Fitting a nanobody to a bacterial MIP18 family-like domain

An isoleucine on one of the target's strands offered two things at once: a backbone open to hydrogen bonding and a hydrophobic side chain beside a helix. The target was a bacterial MIP18 family-like domain-containing protein, and the binder was a 120-residue nanobody. All structures and outcomes here came from computer prediction, and none was confirmed by experiment.

Target sequence: MTDMVENTSVPSTDEPVKTEPNANSAIPQEELARLSDDIISALKTVYDPEIPADIYELGLIYKIDIEDDRSVKIEMTLTAPGCPVAGEMPGWVENAVSTVEGVSDVEVSMTFDPPWTPDRMSEEAQVAVGFY

Starting nanobody: QVQLQESGGGLVQAGGSLRLSCAASGSIFSRYEDGWYRQAPGKQRELVAAIDSDGITDYANSVKGRFTISRDNAANTVYLQMNSLKPEDTAVYYCNVILEIGRYILRSYWGQGTQVTVSS

Predicted structure:
Amino acid sequence: MTDMVENTSVPSTDEPVKTEPNANSAIPQEELARLSDDIISALKTVYDPEIPADIYELGLIYKIDIEDDRSVKIEMTLTAPGCPVAGEMPGWVENAVSTVEGVSDVEVSMTFDPPWTPDRMSEEAQVAVGFY
Amino acid sequence: QVQLQESGGGLVQAGGSLRLSCAASGSIFSRYEDGWYRQAPGKQRELVAAIDSDGITDYANSVKGRFTISRDNAANTVYLQMNSLKPEDTAVYYCNVILEIGRYILRSYWGQGTQVTVSS
Repeated sequence: MTDMVENTSVPSTDEPVKTEPNANSAIPQEELARLSDDIISALKTVYDPEIPADIYELGLIYKIDIEDDRSVKIEMTLTAPGCPVAGEMPGWVENAVSTVEGVSDVEVSMTFDPPWTPDRMSEEAQVAVGFY
Repeated sequence: QVQLQESGGGLVQAGGSLRLSCAASGSIFSRYEDGWYRQAPGKQRELVAAIDSDGITDYANSVKGRFTISRDNAANTVYLQMNSLKPEDTAVYYCNVILEIGRYILRSYWGQGTQVTVSS
């Protein structure tokens, strides 16, 4: 959250203060809406191999940040810390989101704090997995 | 276009008070969190205070009891009331507005910063 502004917050000259880019960059709000929709669609193509629901509907995505340079930072979890695919899932997510037009780079990080709970599943996912 | 307008910085004697304001306009997305950060020369930018969409606040330990963050939702403005100011509070203060552009999809906007200088 704080590191990207380092470039703009300590300007050595007058020019960096007015032009940049960082806090109020030029990504139009309609483009942000499109990026959001497309990123969500991409995430819905990624499944846990043992669960008949995509990772987005399972509530495995904790946070997605779209940066000024159109890089995307994703914080996600797994249904359990010892999941056999824990090492592979971040790559699947990175690959899926990288297909979205206008995304320049994707960084995925894993966290287990807070631990995932079934309450995070959408109603659609709960029906699909029989947790209704 | 999202626009942020900061005001309220300046020079003040130790023990004094300042109130920072950050008015946000032009957003088509809902507010996720508002915050104030600061950066002193030679130091990393640090969180000073944040307020989430439910009004729950968080403060750096160094400012608890002296600083108060608040938000006027009708004016789309977040405030930082800074009381009992100390020379070590001297820094550039940045408004941070985080919008939710999709479920769990966030976009952060930063003000240009306003200098606060506390003389001893």

Numbering runs sequentially along each chain, with no antibody scheme. The nanobody's CDR3 loop paired with the target strand bearing that isoleucine, Ile64, while CDR1 met the helix around target Gln29. Every replacement was in the nanobody, and each mutant was compared with the baseline, the best design up to that point.

Gly102Thr + Arg107Asp, both in CDR3, was strongly disfavored by the calculation. Gly102 had only brushed target Ser36, but Arg107 had lain against Leu32, hydrogen-bonded to Ser25 and the Ile66 backbone, and formed a salt bridge with Asp68. The mutant had no reliable placement. An aspartate facing Asp68 plausibly turned attraction into repulsion, though the threonine may have contributed.

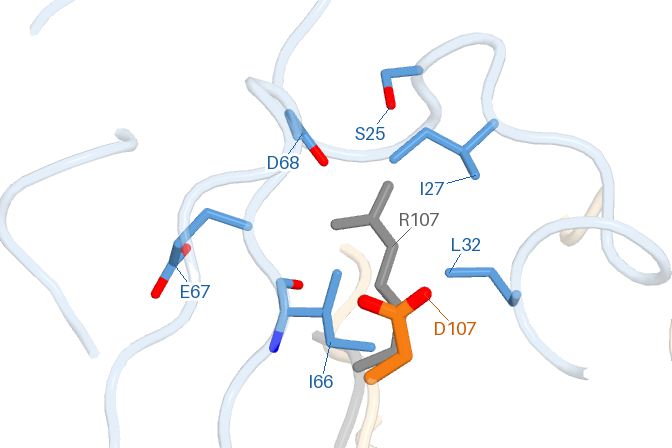
Arg107Asp laid onto the earlier pose near target Leu32, Ile66 and Asp68, with the old side chain gray, the new one orange and target residues blue. These views use one predicted model apiece and draw its polar contacts as dashes; a bond that most other predictions lack is treated as absent in the text.

Gly102Phe was a much poorer predicted binder. Where glycine had grazed the target helix at Ser36, a large, rigid ring may have been hard to accommodate, but the complex was too uncertain to show that.

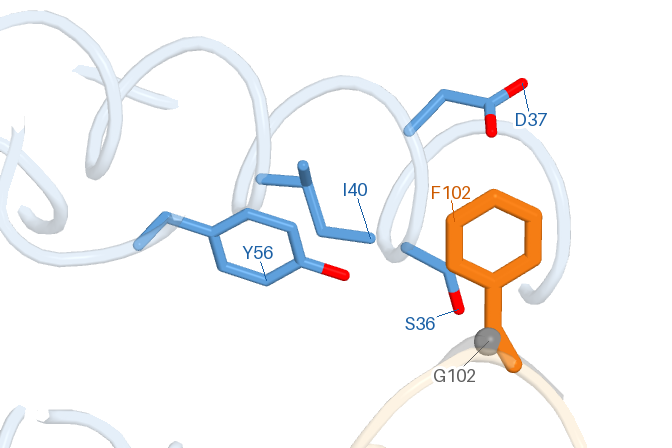
Gly102Phe with target Ser36, Asp37, Ile40 and Tyr56.

Gly102His was predicted to bind worse, by a smaller margin than the phenylalanine. It also left the nanobody without a convincing position, suggesting that even a more polar ring suited the space by target Ser36 poorly.

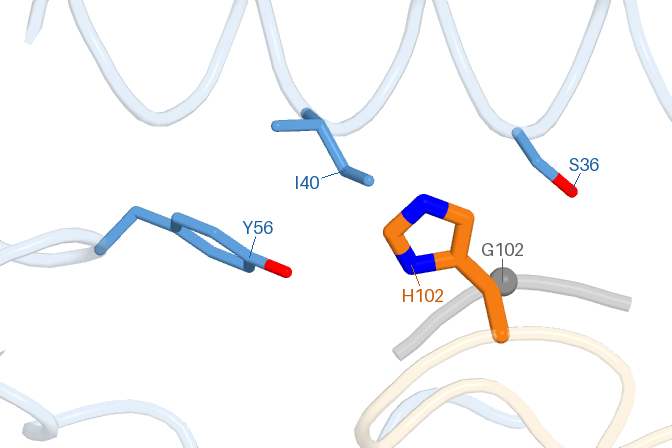
Gly102His with target Ser36, Ile40 and Tyr56.

Ile28Asn, in CDR1, was predicted to weaken binding greatly. The isoleucine had rested against target Gln29 and made a backbone hydrogen bond to it. Asparagine keeps the backbone but gives up the hydrophobic surface, which may explain why no clear binding mode remained.

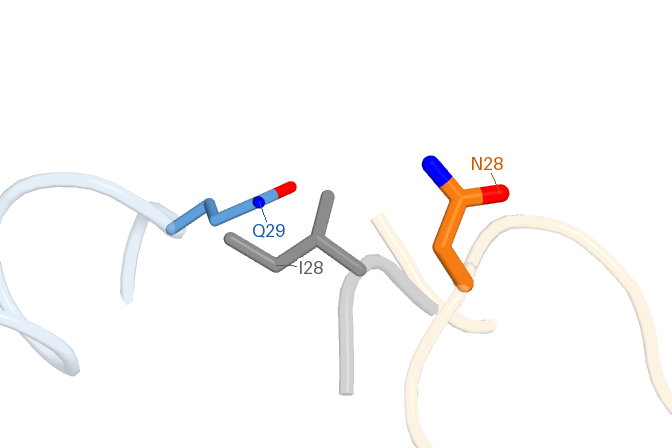
Ile28Asn with target Gln29.

Leu106Phe, in CDR3, was less likely to bind, by the model. Leu106 had leaned on target Lys63 while its backbone paired with those of Ile64 and Ile66. The mutant could not be placed with confidence, and the old contacts did not explain why.

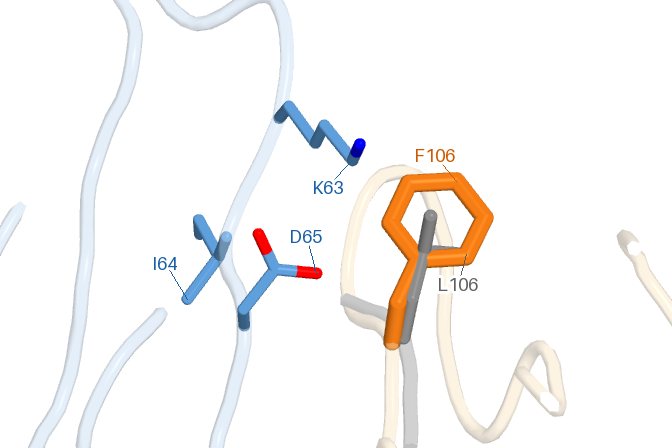
Leu106Phe with target Lys63, Ile64 and Asp65.

Ser27Thr, in CDR1, was a poorer predicted binder. The serine had made only glancing contact with target Gln29, so the interface offered no clear reason why an added methyl group left the complex uncertain.

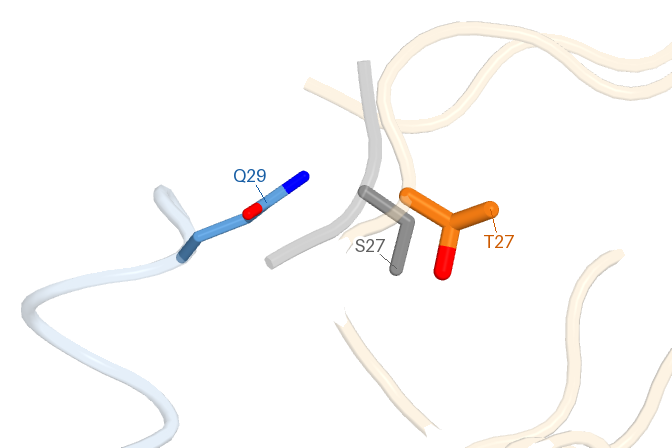
Ser27Thr with target Gln29.

The calculation heavily disfavored Arg103Val. This CDR3 arginine had reached target Tyr56 through a backbone hydrogen bond, which valine could in principle keep. No dependable pose emerged, perhaps because a side chain branched close to the backbone altered the loop's preferred shape.

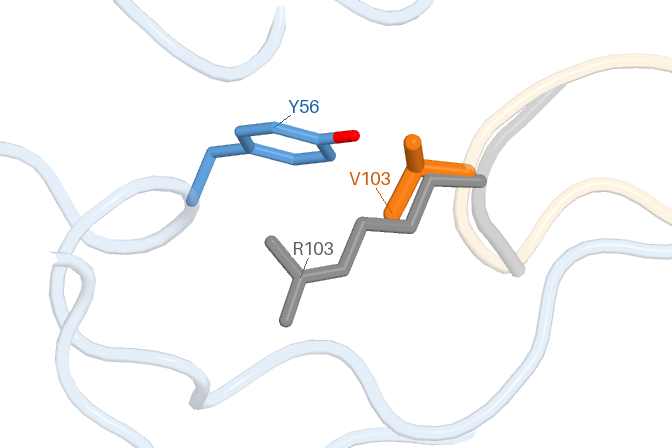
Arg103Val with target Tyr56.

Gly102Asp + Ile105Leu was predicted to bind far worse. Ile105 had nestled between the target's helix and strand, touching Ser36, Ile40, Ile64 and Ile66, and the mutant had no trustworthy fit. Leucine's different branching might have suited that patch poorly, or the aspartate might have been repelled by target Asp37. The two effects could not be separated.

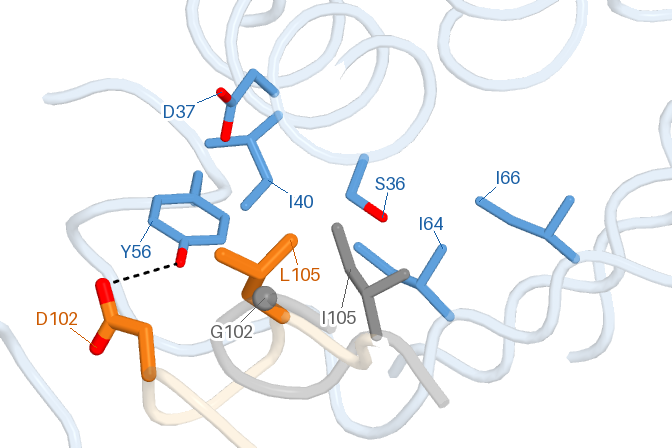
Gly102Asp + Ile105Leu with target Ser36, Asp37, Ile40, Ile64 and Ile66.

Ile98Phe + Arg107Phe, both in CDR3, made binding much less likely, by the model. Ile98 had no consistent contact with the target, whereas phenylalanine at 107 could supply neither the arginine's hydrogen bonds nor its salt bridge to Asp68. That loss could account for the unresolved complex, although an effect of Phe98 on the loop remained possible.

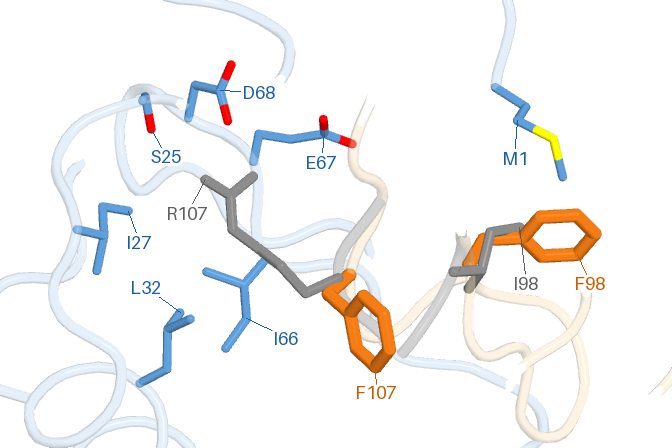
Ile98Phe + Arg107Phe laid onto the earlier pose near target Leu32, Ile66 and Asp68.

Arg107Ser was a far poorer predicted binder. Here the arginine was replaced on its own, and that was enough to lose a credible pose. Short, neutral serine presumably could neither cover target Leu32 nor answer the charge of Asp68.

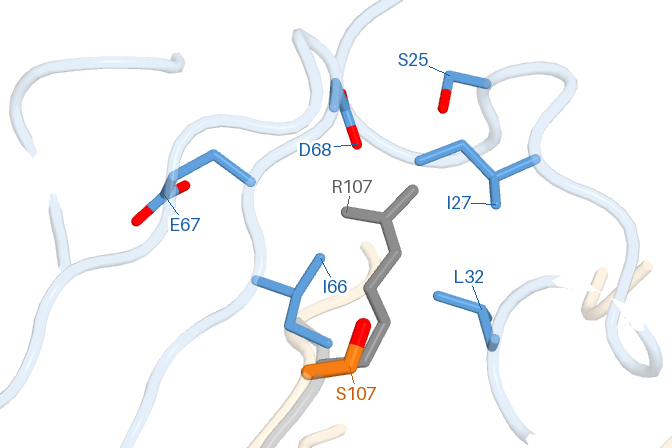
Arg107Ser laid onto the earlier pose near target Ser25, Leu32, Ile66 and Asp68.

Ile101Pro + Ile105Arg was predicted to weaken binding sharply. Ile101, in CDR3, had touched target Leu32, Ser36 and Ile66, with a backbone hydrogen bond to Ser36. Proline restricts the backbone and lacks its hydrogen bond donor, while arginine at 105 would bring charge into a largely hydrophobic patch. Either might explain why the model settled on no firm arrangement.

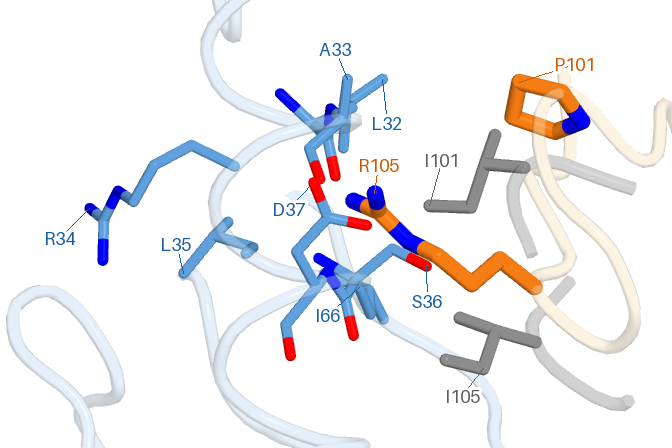
Ile101Pro + Ile105Arg laid onto the earlier pose near target Leu32, Ser36 and Ile66.

Leu106Phe + Arg107Lys was strongly favored by the calculation and became the baseline. The pose shifted. Phe106 kept the leucine's contact with target Lys63 and its backbone pairing with Ile64 and Ile66. Lys107 gave up the arginine's hydrogen bonds to Ser25 and the Ile66 backbone, but retained the Asp68 salt bridge and lay against both Leu32 and Ile66.

Since Leu106Phe alone had been disfavored, the lysine made the difference in that setting, perhaps because its slimmer tip fitted better while preserving the charge. Lysine was never tried alone, so whether it needed the phenylalanine remained open.

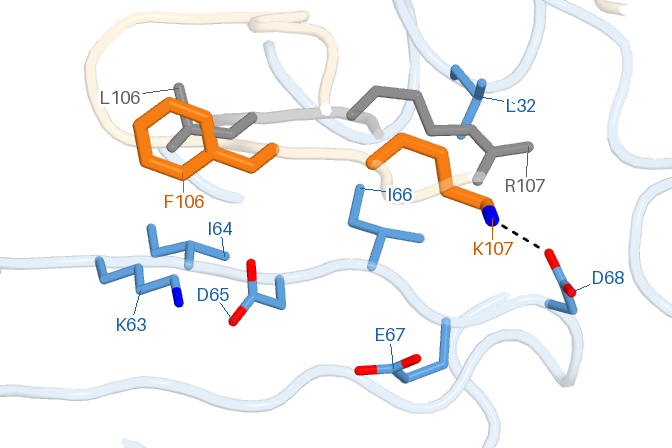
Leu106Phe + Arg107Lys with target Leu32, Lys63, Ile64, Ile66 and Asp68.

Tyr109Leu left predicted binding about the same. In the shifted pose the tyrosine had only skimmed target Leu32, and the leucine skimmed Asn24 instead, as might be expected at the rim of an interface. Binder Ile101 regained a backbone hydrogen bond to Ser36 without evident benefit, and the baseline kept its tyrosine.

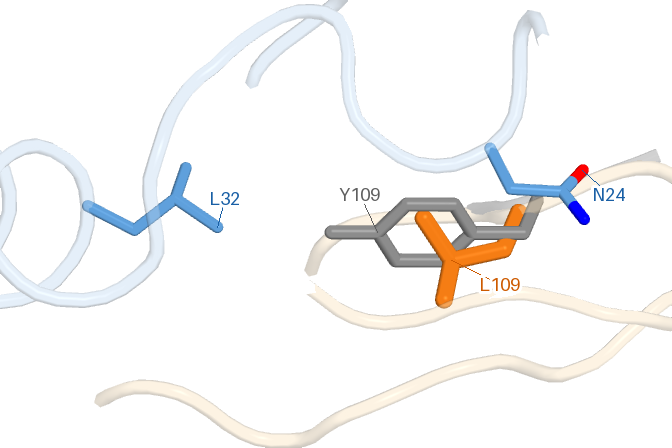
Tyr109Leu with target Asn24 and Leu32.

Phe29His + Tyr109Arg was predicted to bind much worse, and its position on the target was uncertain. Phe29, in CDR1, had covered Gln29, Leu32 and Ala33 on the target helix, a surface that a smaller, more polar ring might suit less well. The tolerance of leucine at 109 cast suspicion on the histidine, but did not clear a charged arginine.

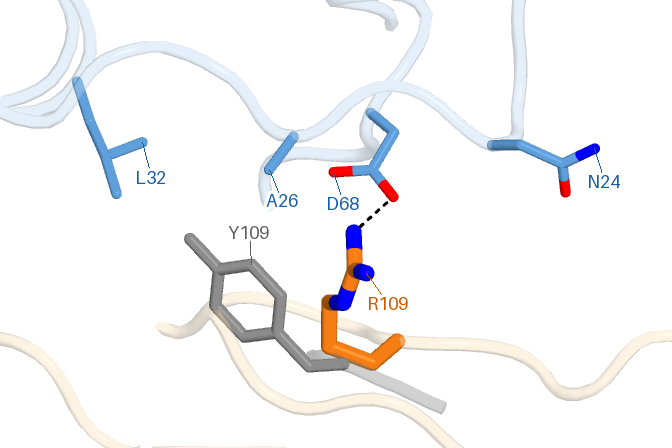
Tyr109Arg with target Asn24, Leu32 and Asp68.

Ile101Leu + Lys107Arg was far less likely to bind, by the model. Both original side chains had contacted target Leu32 and Ile66, and changing them together left no well-defined complex. Restoring arginine recreated the Phe106 and Arg107 pairing that had been disfavored earlier, though leucine's shape at 101 may have added to the loss.

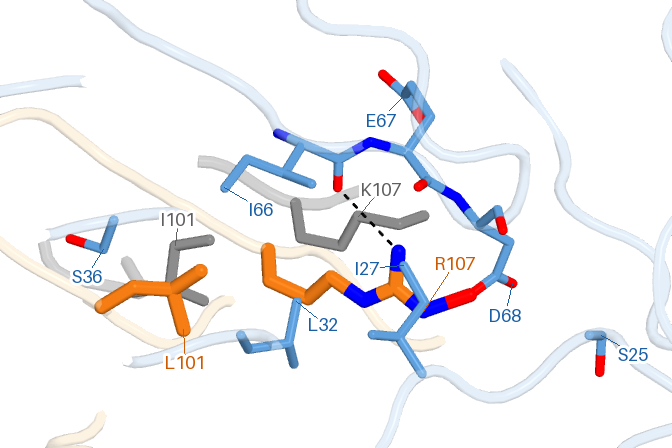
Ile101Leu + Lys107Arg with target Leu32, Ser36, Ile66 and Asp68.

Gly102Lys was predicted to strengthen binding and joined Phe106 and Lys107 in the baseline. Glycine had hardly reached target Ser36, whereas lysine lay along Ser36 and Ile40 and formed a salt bridge with Asp37. This position therefore had room for a side chain. A flexible chain with a positive tip probably suited it better than the rings had, although those were tried before the pose shifted.

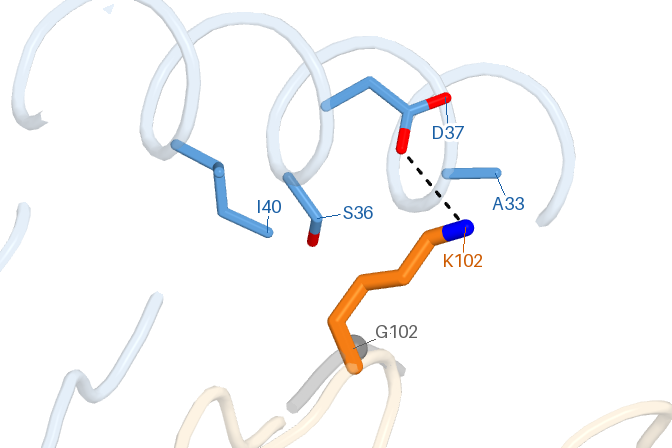
Gly102Lys with target Ala33, Ser36, Asp37 and Ile40.

Ile101Asp was a much poorer predicted binder. The isoleucine's remaining contact had been with target Leu32, and the mutant could not be positioned reliably. Pressing a carboxylate against leucine would strip away its water with little in return, a likely reason for the loss.

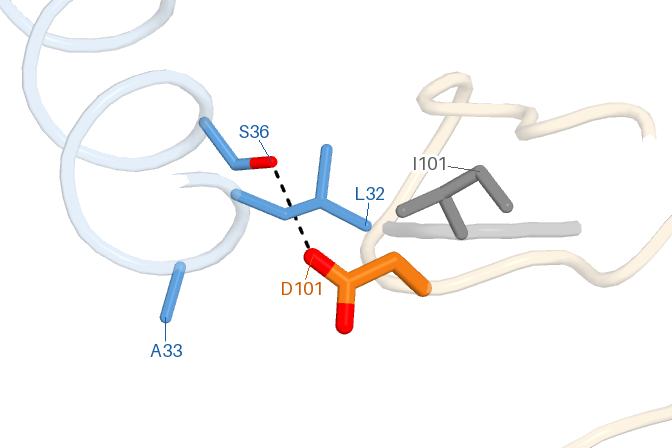
Ile101Asp with target Leu32, Ala33 and Ser36.

Tyr104Arg, in CDR3, made no real difference to predicted binding and was not carried forward. Like tyrosine, arginine rested on target Tyr62 and paired its backbone with Ile64, though it also brought a positive charge close to target Arg120. The backbone seemed to matter more here than the identity of the side chain.

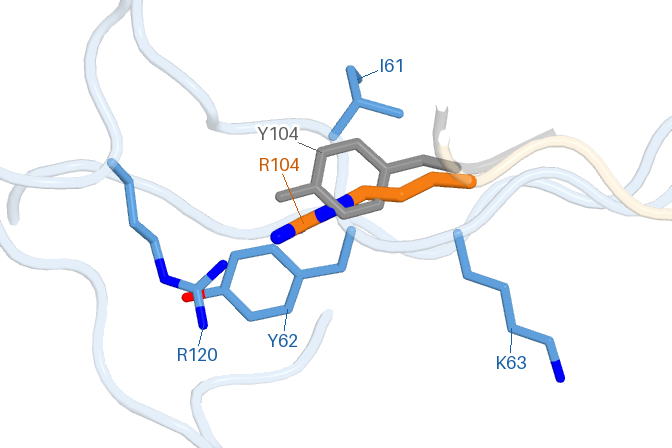
Tyr104Arg with target Ile61, Tyr62, Lys63 and Arg120.

The best design overall carried Gly102Lys + Leu106Phe + Arg107Lys. It was predicted to bind far better than the starting nanobody, with a confidently modelled interface in which framework residues Gln1 and Val2 also met target Gln29.

Final nanobody: QVQLQESGGGLVQAGGSLRLSCAASGSIFSRYEDGWYRQAPGKQRELVAAIDSDGITDYANSVKGRFTISRDNAANTVYLQMNSLKPEDTAVYYCNVILEIKRYIFKSYWGQGTQVTVSS

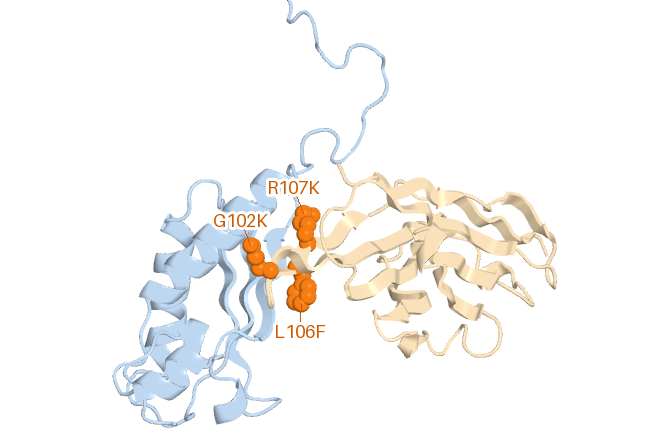
The final complex, with the target pale blue, the nanobody pale orange and the side chains that differ from the start as orange spheres.

For this target, the predictions favored a CDR3 that paired its backbone with Ile64 and Ile66 through binder positions 104 and 106. They favored hydrophobic side chains beside that pairing and along the helix: Ile101 against target Leu32, Ile105 between helix and strand, and Ile28 and Phe29 around target Gln29. The support was most direct for Ile28 and Ile101, since positions 29 and 105 were changed only in double mutants.

The predictions also favored a lysine at 102 facing target Asp37 and another at 107 facing Asp68, each able to lay its carbon chain over hydrophobic surface and finish in a salt bridge. Phenylalanine at 106 was favored only alongside Lys107, while positions 104 and 109 each tolerated an alternative. The changes to avoid, by the model, were rings at 102, loss of the positive charge at 107, polar or charged residues at the hydrophobic contacts and, for less clear reasons, threonine at 27 or valine at 103.